Researcher: The target is a bacterial DNA repair protein: MINTMNIDGHQAVTVFDSELDLFRGEFIGLNGGADFYAGDVKGLRHEGAISLQVFLKTCAAKGIEPRKNFSGKTP

The starting nanobody, numbered sequentially along its chain, is: QVQLQESGGGLVQAGGSLRLSCAASGNTIGLVLMGWYRQAPGKERELVASIDIRGSTNYADSVKGRFTISRDNAKNTVYLQMNSLKPEDTAVYYCAASSVIYSSPLFDDPFPGAYWGQGTQVTVSS

Folding the sequences together gives this model.
Amino acid sequence: MINTMNIDGHQAVTVFDSELDLFRGEFIGLNGGADFYAGDVKGLRHEGAISLQVFLKTCAAKGIEPRKNFSGKTP
Amino acid sequence: QVQLQESGGGLVQAGGSLRLSCAASGNTIGLVLMGWYRQAPGKERELVASIDIRGSTNYADSVKGRFTISRDNAKNTVYLQMNSLKPEDTAVYYCAASSVIYSSPLFDDPFPGAYWGQGTQVTVSS
């Protein structure tokens, strides 16, 4: 059973929501949420990549650190 | 990918009603958030209403009590029932849809990177 994904160096917890009949991904360690949804695992990885890009670009535009409790050690 | 098509706009007298529809087509599985924006001439686009796949809604203060958003998940369609229309409601209304829920004060716009329709004109005469 797959319960995590790595998307462009970021880990996401994945779950199947049986009430919605959808997969959901939630990034770990971000300074906010960008929860992504799809009907299959391939689609979920795709939506996760897009949502991560939007989150990171928004943080950069606002001068905000995208990771919780960031220490300045990651690229 | 996803195409959004609005309909139901037009000219109406103040105090009247209109019902907007927005049908999603293409790869519509996973559209967990849908909503309506509007843009009047010379003004910035603003969020009017949003609804998630579970039916939870959010409204701009200027339309609360007058507008109702709803969705039919089987048809991948979102509706905006607009009652007690005012000349100030005159705008192009845009449909938006997203497969992502952003949860942070960082995001004052709930539809960054969303799919968008081409818009439908609503004109309210006094």

Modeller: All structures and outcomes here are computed, and none has been checked by experiment.

Researcher: Take V32R/I101N/F107R. The binder's V32, in CDR1, touches target Y37. In CDR3, I101 makes a backbone hydrogen bond with target D35, and F107 rests against target F55 and T58. Is this variant a stronger binder?

Modeller: No, it's predicted to be far weaker, with no reliable docked position. Replacing three hydrophobic side chains with polar or charged ones probably costs too much, though no single mutation can be blamed. The starting design remains the parent.

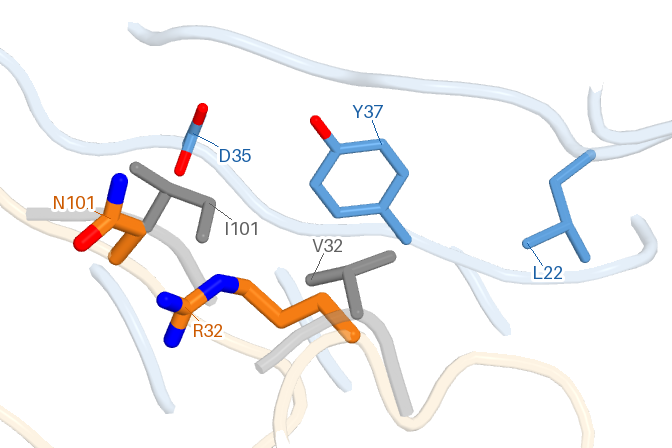
I101N and V32R near target L22, D35 and Y37, with old side chains gray, new ones orange and target residues blue. These views use one predicted model apiece and draw its polar contacts as dashes; the text follows the consensus of the predictions, so the two can differ.

Researcher: In CDR3, L106 touches target F55 and I64 and hydrogen-bonds to K62 through the backbone. Explain briefly how L106I changes binding.

Modeller: It leaves predicted binding about as is, so the parent stays. Isoleucine keeps only the I64 contact, while binder D108 gains a salt bridge with target K62. These changes may offset each other.

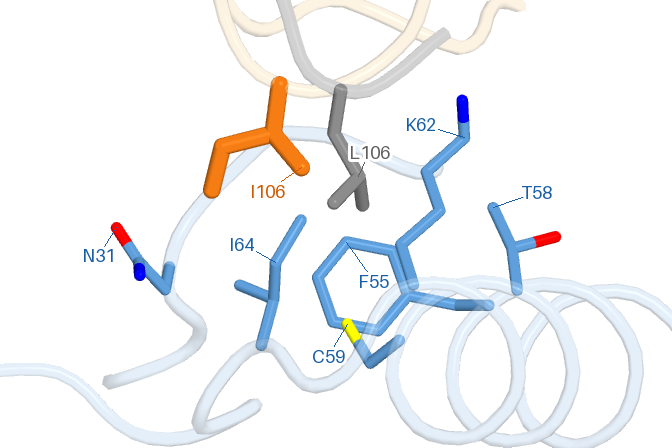
L106I beside target F55, T58, K62 and I64.

Researcher: Within CDR3, V100 sits against target A34, F36 and S51, P110 has no consistent contact, and P112 touches target V54. How does V100F/P110L/P112G look for binding?

Modeller: Poor; predicted binding deteriorates, and we keep the parent. F100 reaches target I50 but loses A34, L110 stays out of contact, and G112 only grazes V54. Removing both prolines may loosen the loop, but the effects aren't separable.

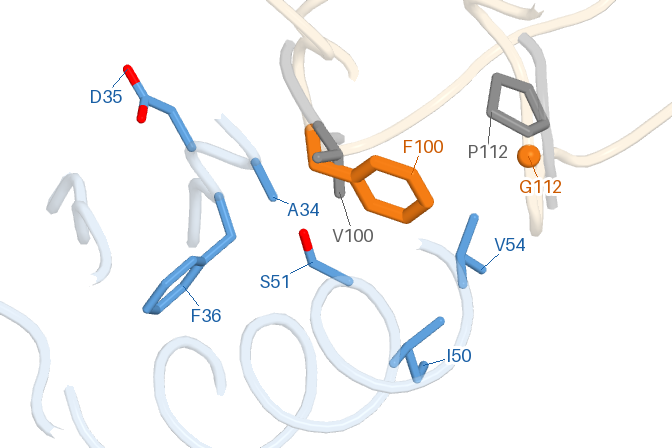
V100F and P112G with target A34, F36, I50, S51 and V54.

Researcher: How would P112A alone, removing the ring that meets target V54, change engagement?

Modeller: It weakens modelled engagement, so it isn't kept. Alanine hardly reaches V54, although binder I101 now touches target Y37. In this parent, proline's ring seems to help hold the contact with the target helix.

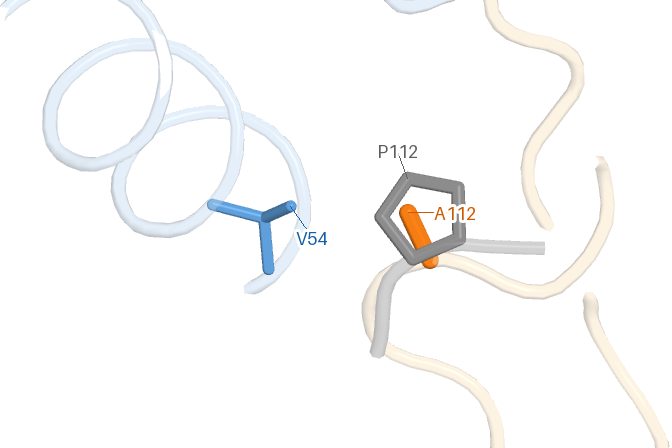
P112A next to target V54.

Researcher: Binder I101 pairs its backbone with D35 on a target strand. Is the I101Y variant a stronger binder?

Modeller: No, it's predicted to be much weaker and is dropped. Tyrosine keeps the backbone bond and adds contact with target Y37, so the contacts don't explain the loss. Its bulk may suit this strand pairing less well than isoleucine's compact shape.

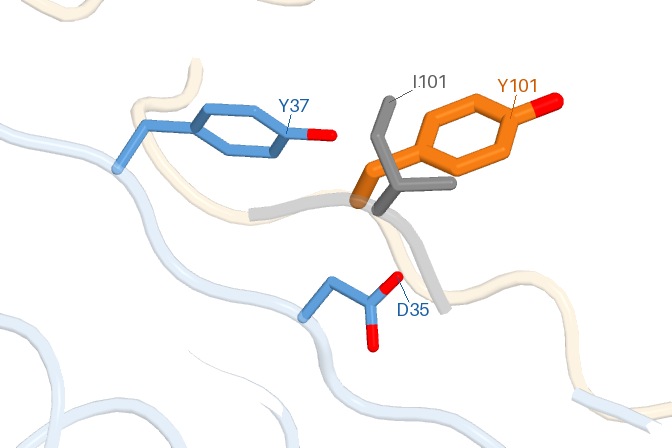
I101Y beside target D35 and Y37.

Researcher: Binder F107 lies against F55 and T58 on the target helix. What does F107Y do to binding?

Modeller: It boosts predicted binding and becomes the parent. Tyrosine keeps both contacts and adds V54, plausibly preserving the aromatic fit while offering a hydroxyl to nearby target backbone. Binder D108 gains a salt bridge with target K62, and binder Y115 hydrogen-bonds to target H46 and E47. The binder loses R54's salt bridge to target D17 and S99's hydrogen bond to E47, so the adjustment extends beyond one residue.

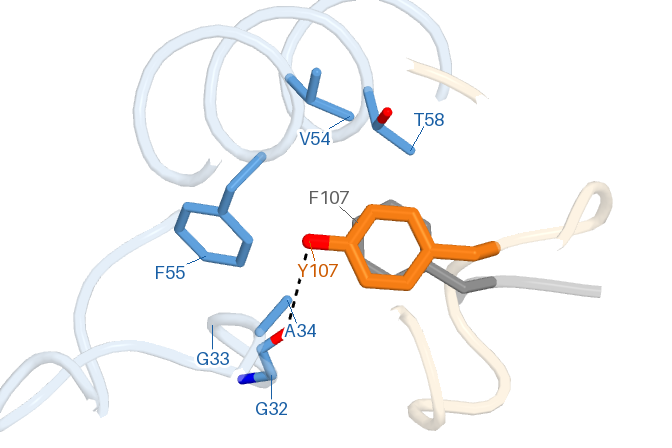
F107Y among target G32, G33, V54, F55 and T58.

Researcher: In CDR3, S99 pairs its backbone with target Y37 and touches E47, I101 pairs with target D35, and Y107 covers target V54, F55 and T58. How does S99Q/I101F/Y107H look?

Modeller: Very poor; predicted binding deteriorates sharply, with no trustworthy placement, and the parent stands. The mutations disturb both the strand pairing and the helix contact. I101F is a suspect, given the tyrosine result, but isn't isolated.

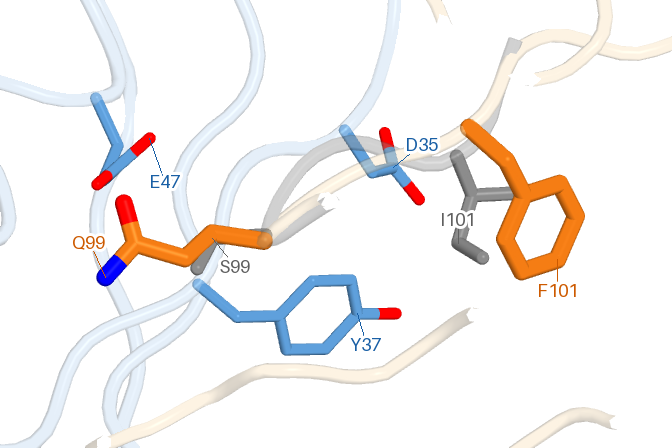
I101F and S99Q, laid onto the parent's pose, near target D35, Y37 and E47.

Researcher: Along with S99 at target Y37 and E47, binder Y102 touches target A34 and V54, and binder S104 touches target G32. How would S99T/Y102S/S104N change engagement?

Modeller: It greatly weakens predicted engagement, leaving no dependable model of the complex, so it's set aside. Losing the Y102 ring, which spans the target's strand and helix, could be responsible, as could either other mutation.

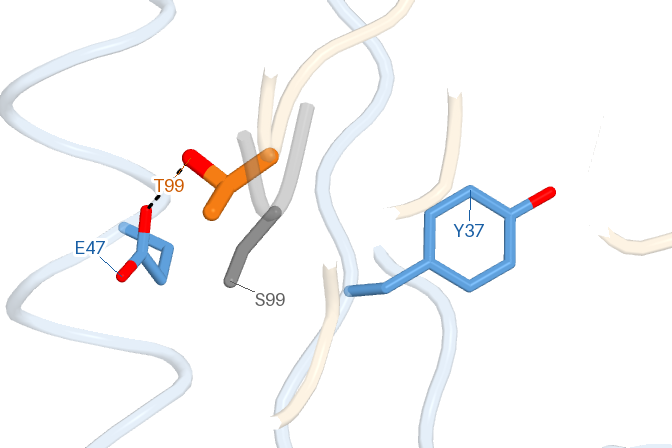
S99T near target Y37 and E47.

Researcher: I101T changes only the binder residue paired with target D35. Is that variant stronger?

Modeller: No, it's predicted to be far weaker and doesn't dock convincingly. We keep isoleucine. Threonine also branches at its beta carbon, which favors a strand, but it is smaller and polar. Branching alone is apparently insufficient.

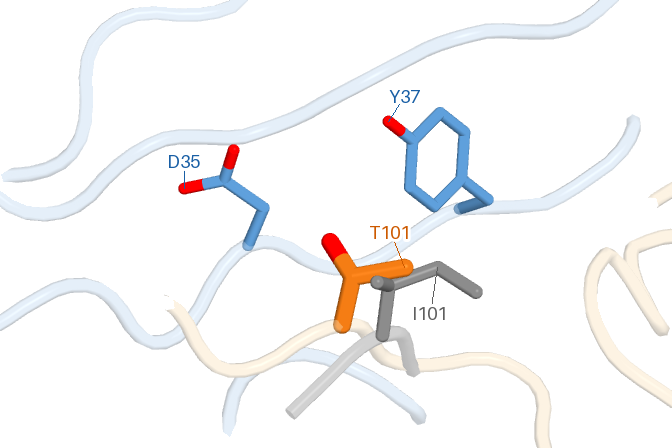
I101T beside target D35 and Y37.

Researcher: Binder V100 nestles against target A34, F36 and S51. Briefly, how does V100I change binding?

Modeller: It boosts computed binding, and this variant is the new parent. Isoleucine keeps those contacts and reaches target I50, while binder Y107 picks up target A34. The extra carbon probably fills space between strand and helix without sacrificing valine's branching.

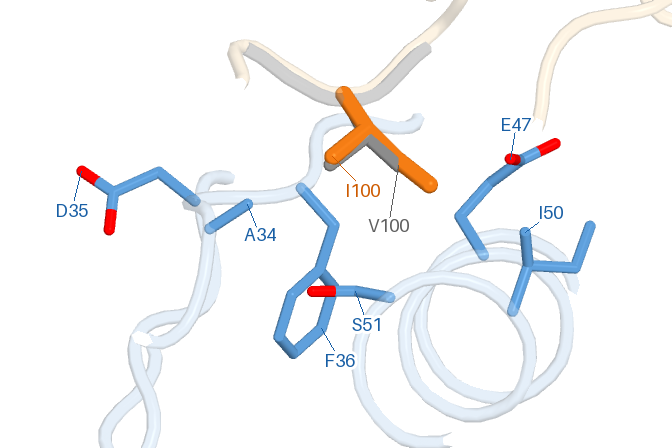
V100I among target A34, F36, I50 and S51.

Researcher: Binder L106 now touches target F55 and T58, with its backbone bond to K62. How does L106T look for binding?

Modeller: Poor; predicted binding falls steeply, so leucine stays. Threonine keeps the backbone bond but loses both side-chain contacts. Binder Y107 also loses a hydrogen bond to the backbone of target G32, and binder Y115 loses one to H46, though R54 regains its salt bridge to target D17. This patch seems to need a larger, nonpolar side chain.

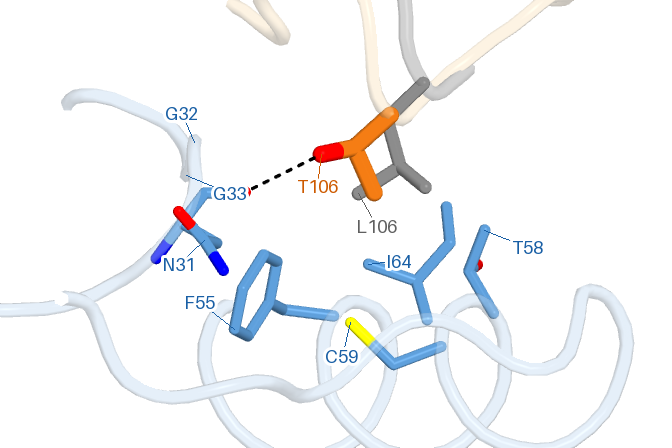
L106T near target F55, T58 and I64.

Researcher: Binder I100 contacts target A34, F36, I50 and S51, I101 pairs with target D35, and P112 meets target V54. How would I100M/I101L/P112K change engagement?

Modeller: It weakens modelled engagement severely and isn't carried forward. All three positions keep their partners, and L101 adds target Y37. However, binder Y107 loses its G32 hydrogen bond and A34 contact, and the salt bridge from binder D108 to K62 disappears. Giving up beta branching at 100 and 101 might unsettle the loop, but the lysine could matter too.

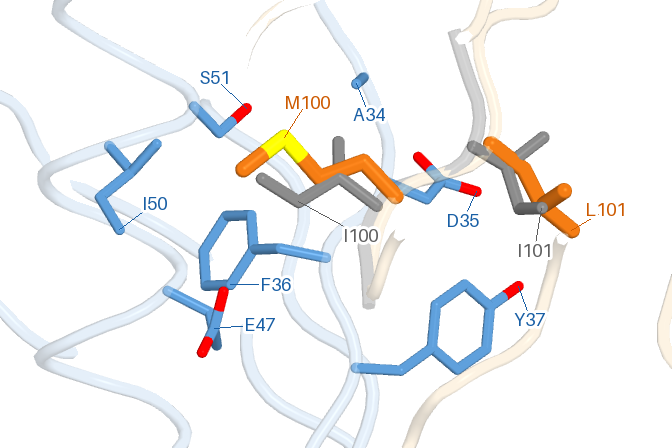
I100M and I101L with target D35, F36, Y37, I50 and S51.

Researcher: With I101K, again at the backbone pairing with target D35, is the variant a stronger binder?

Modeller: No, it's expected to be much weaker, and the parent is unchanged. Lysine keeps the pairing and touches target Y37, but forms no salt bridge with D35, and binder Y115 loses packing against target E47. The contacts explain little. Together with tyrosine and threonine, this suggests that the position needs both beta branching and hydrophobic bulk.

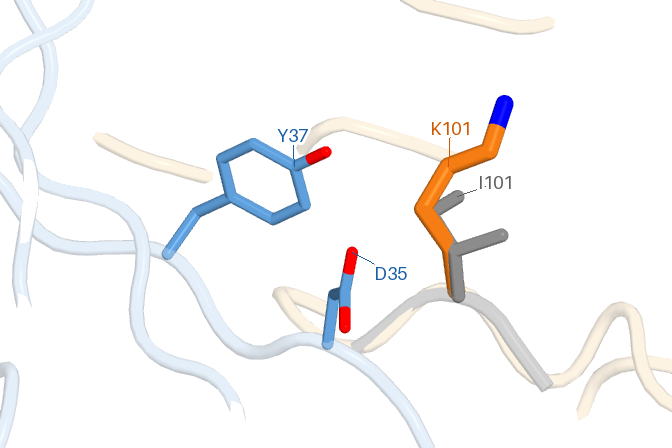
I101K beside target D35 and Y37.

Researcher: In this parent, binder S103 has no stable contact, L106 meets target F55, T58 and K62, and P112 touches target V54. Explain briefly how S103T/L106I/P112A changes binding.

Modeller: It boosts predicted binding, and all three mutations enter the parent. T103 hydrogen-bonds with the backbone of target G33, partly through its own backbone. I106 keeps leucine's contacts and adds target I64, and A112 still touches V54. Binder I100 loses A34 and F36, and Y107 loses its G32 bond.

Threonine may steady the end of the strand pairing, but it isn't isolated. L106I was neutral and P112A unfavorable in the starting design, so their effects may depend on the surrounding sequence.

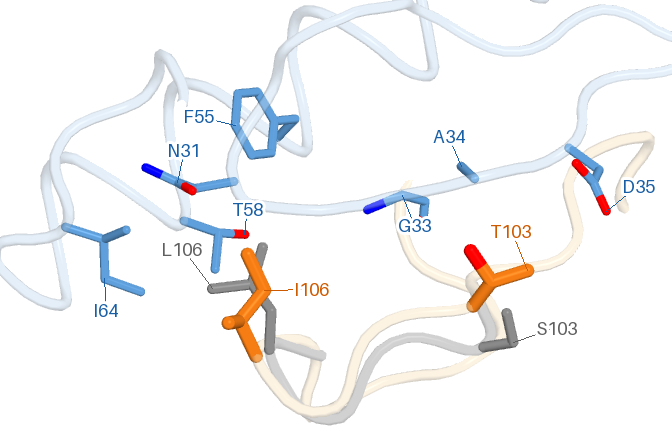
L106I and S103T near target G33, F55, T58 and I64.

Researcher: In CDR2, binder R54 leans against target L20. How does R54Y look for binding?

Modeller: Unremarkable, with predicted binding about unchanged, so arginine stays. Tyrosine touches L20 too. This parent lacks the salt bridge to target D17, so either a ring or arginine's hydrocarbon stem can probably serve.

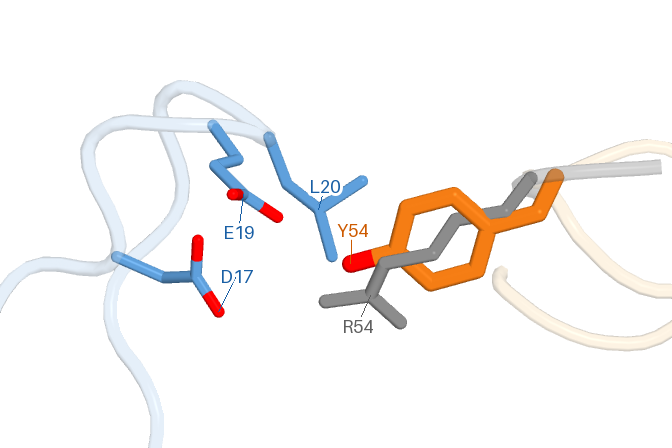
R54Y near target D17, E19 and L20.

Researcher: How would Y107K, replacing the binder's ring against target V54, F55 and T58, change engagement?

Modeller: It weakens predicted engagement drastically, and tyrosine stays. Lysine finds no lasting contact. Binder S104 loses target G32, and I106 loses I64 and its K62 bond, although binder P105 now touches I64. A flexible, charged chain probably can't replace a flat ring on this largely nonpolar surface, and its neighbors shift as a result.

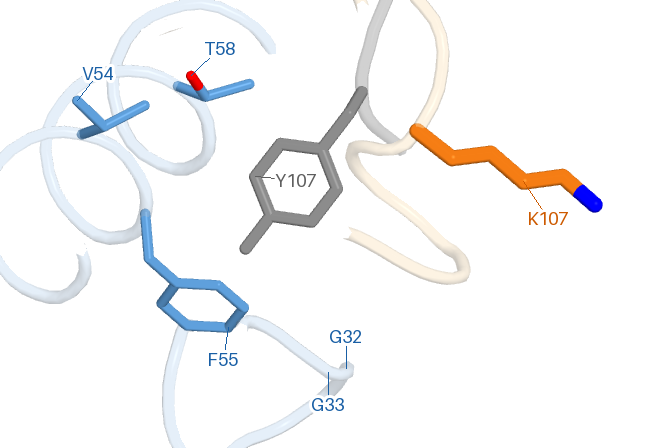
Y107K beside target V54, F55 and T58.

Researcher: In CDR1, binder I29 touches G39 in a target loop. Is the I29Y variant a stronger binder?

Modeller: No, it's predicted to bind about as well, so the parent stands. Tyrosine only brushes target L22 and G39, suggesting that this peripheral contact contributes little.

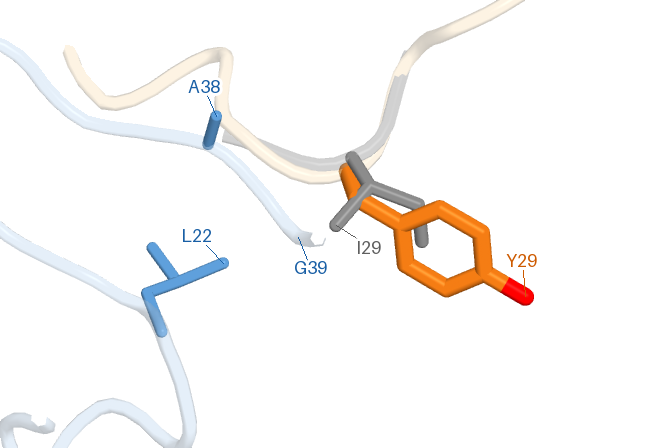
I29Y near target L22, A38 and G39.

Researcher: Binder R54 touches target L20, I100 touches target I50 and S51, and S104 touches target G32. In brief, how does R54Y/I100V/S104D change binding?

Modeller: It erodes predicted binding badly and isn't kept. Y54 retains L20, V100 trades I50 for A34 and F36, and D104 merely skims G32 and G33. Binder T103 loses its G33 bonds, and A112 loses V54. R54Y was neutral alone, so the likelier causes are the shorter side chain at 100, a charge beside the target's glycine loop, or both.

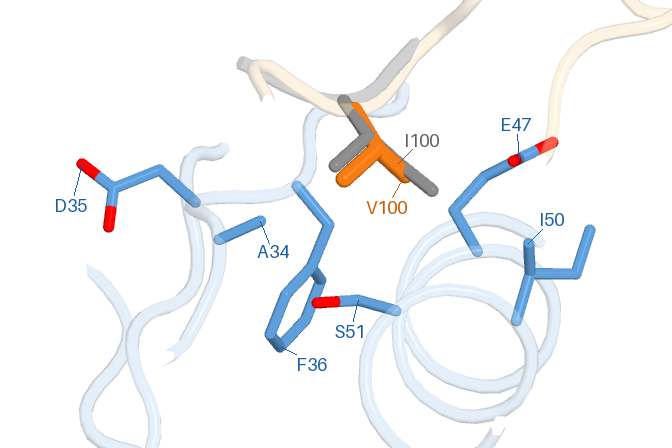
I100V among target A34, F36, I50 and S51.

Researcher: Which design comes out best overall?

Modeller: The one carrying V100I/S103T/L106I/F107Y/P112A, predicted to bind far better than the start, with a confidently modelled interface: QVQLQESGGGLVQAGGSLRLSCAASGNTIGLVLMGWYRQAPGKERELVASIDIRGSTNYADSVKGRFTISRDNAKNTVYLQMNSLKPEDTAVYYCAASSIIYTSPIYDDPFAGAYWGQGTQVTVSS

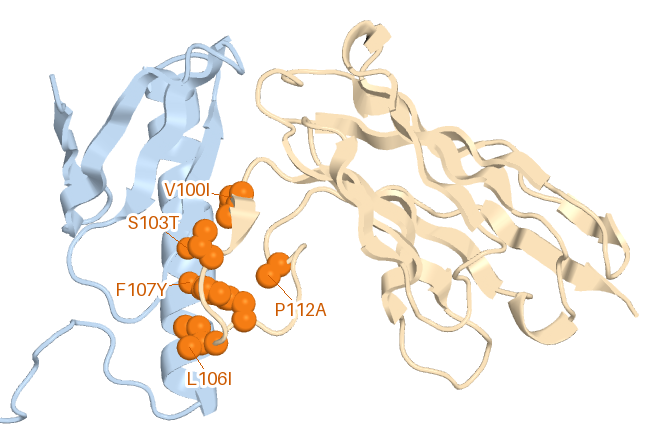
The final complex, with the target pale blue, the binder pale orange and side chains that differ from the start as orange spheres.

Researcher: What does this target want from a binder?

Modeller: The predictions favor a CDR3 that pairs its backbone with the target's strand and adjoining loop while covering the neighboring helix with nonpolar side chains. Binder S99, I101 and T103 make the pairing, with target Y37, D35 and G33 respectively. Isoleucine is favored at 101, and also at 100, where it reaches target I50 and S51.

Against the helix, they favor leucine or isoleucine at binder 106 and an aromatic ring at 107, with tyrosine ahead of phenylalanine, covering target V54, F55 and T58 between them. Binder Y102 and A112 also meet V54, though alanine's suitability seems to depend on context. Binder D108 and Y115 add polar contacts with target K62 and E47, while binder 29 and 54 tolerate tyrosine without gain.

The predictions argue against replacing I101, putting a small polar residue at 106, or putting a positive charge at 107. They also warn against judging a mutation by added contacts alone, since tyrosine and lysine at 101 both gain target Y37 and fare far worse.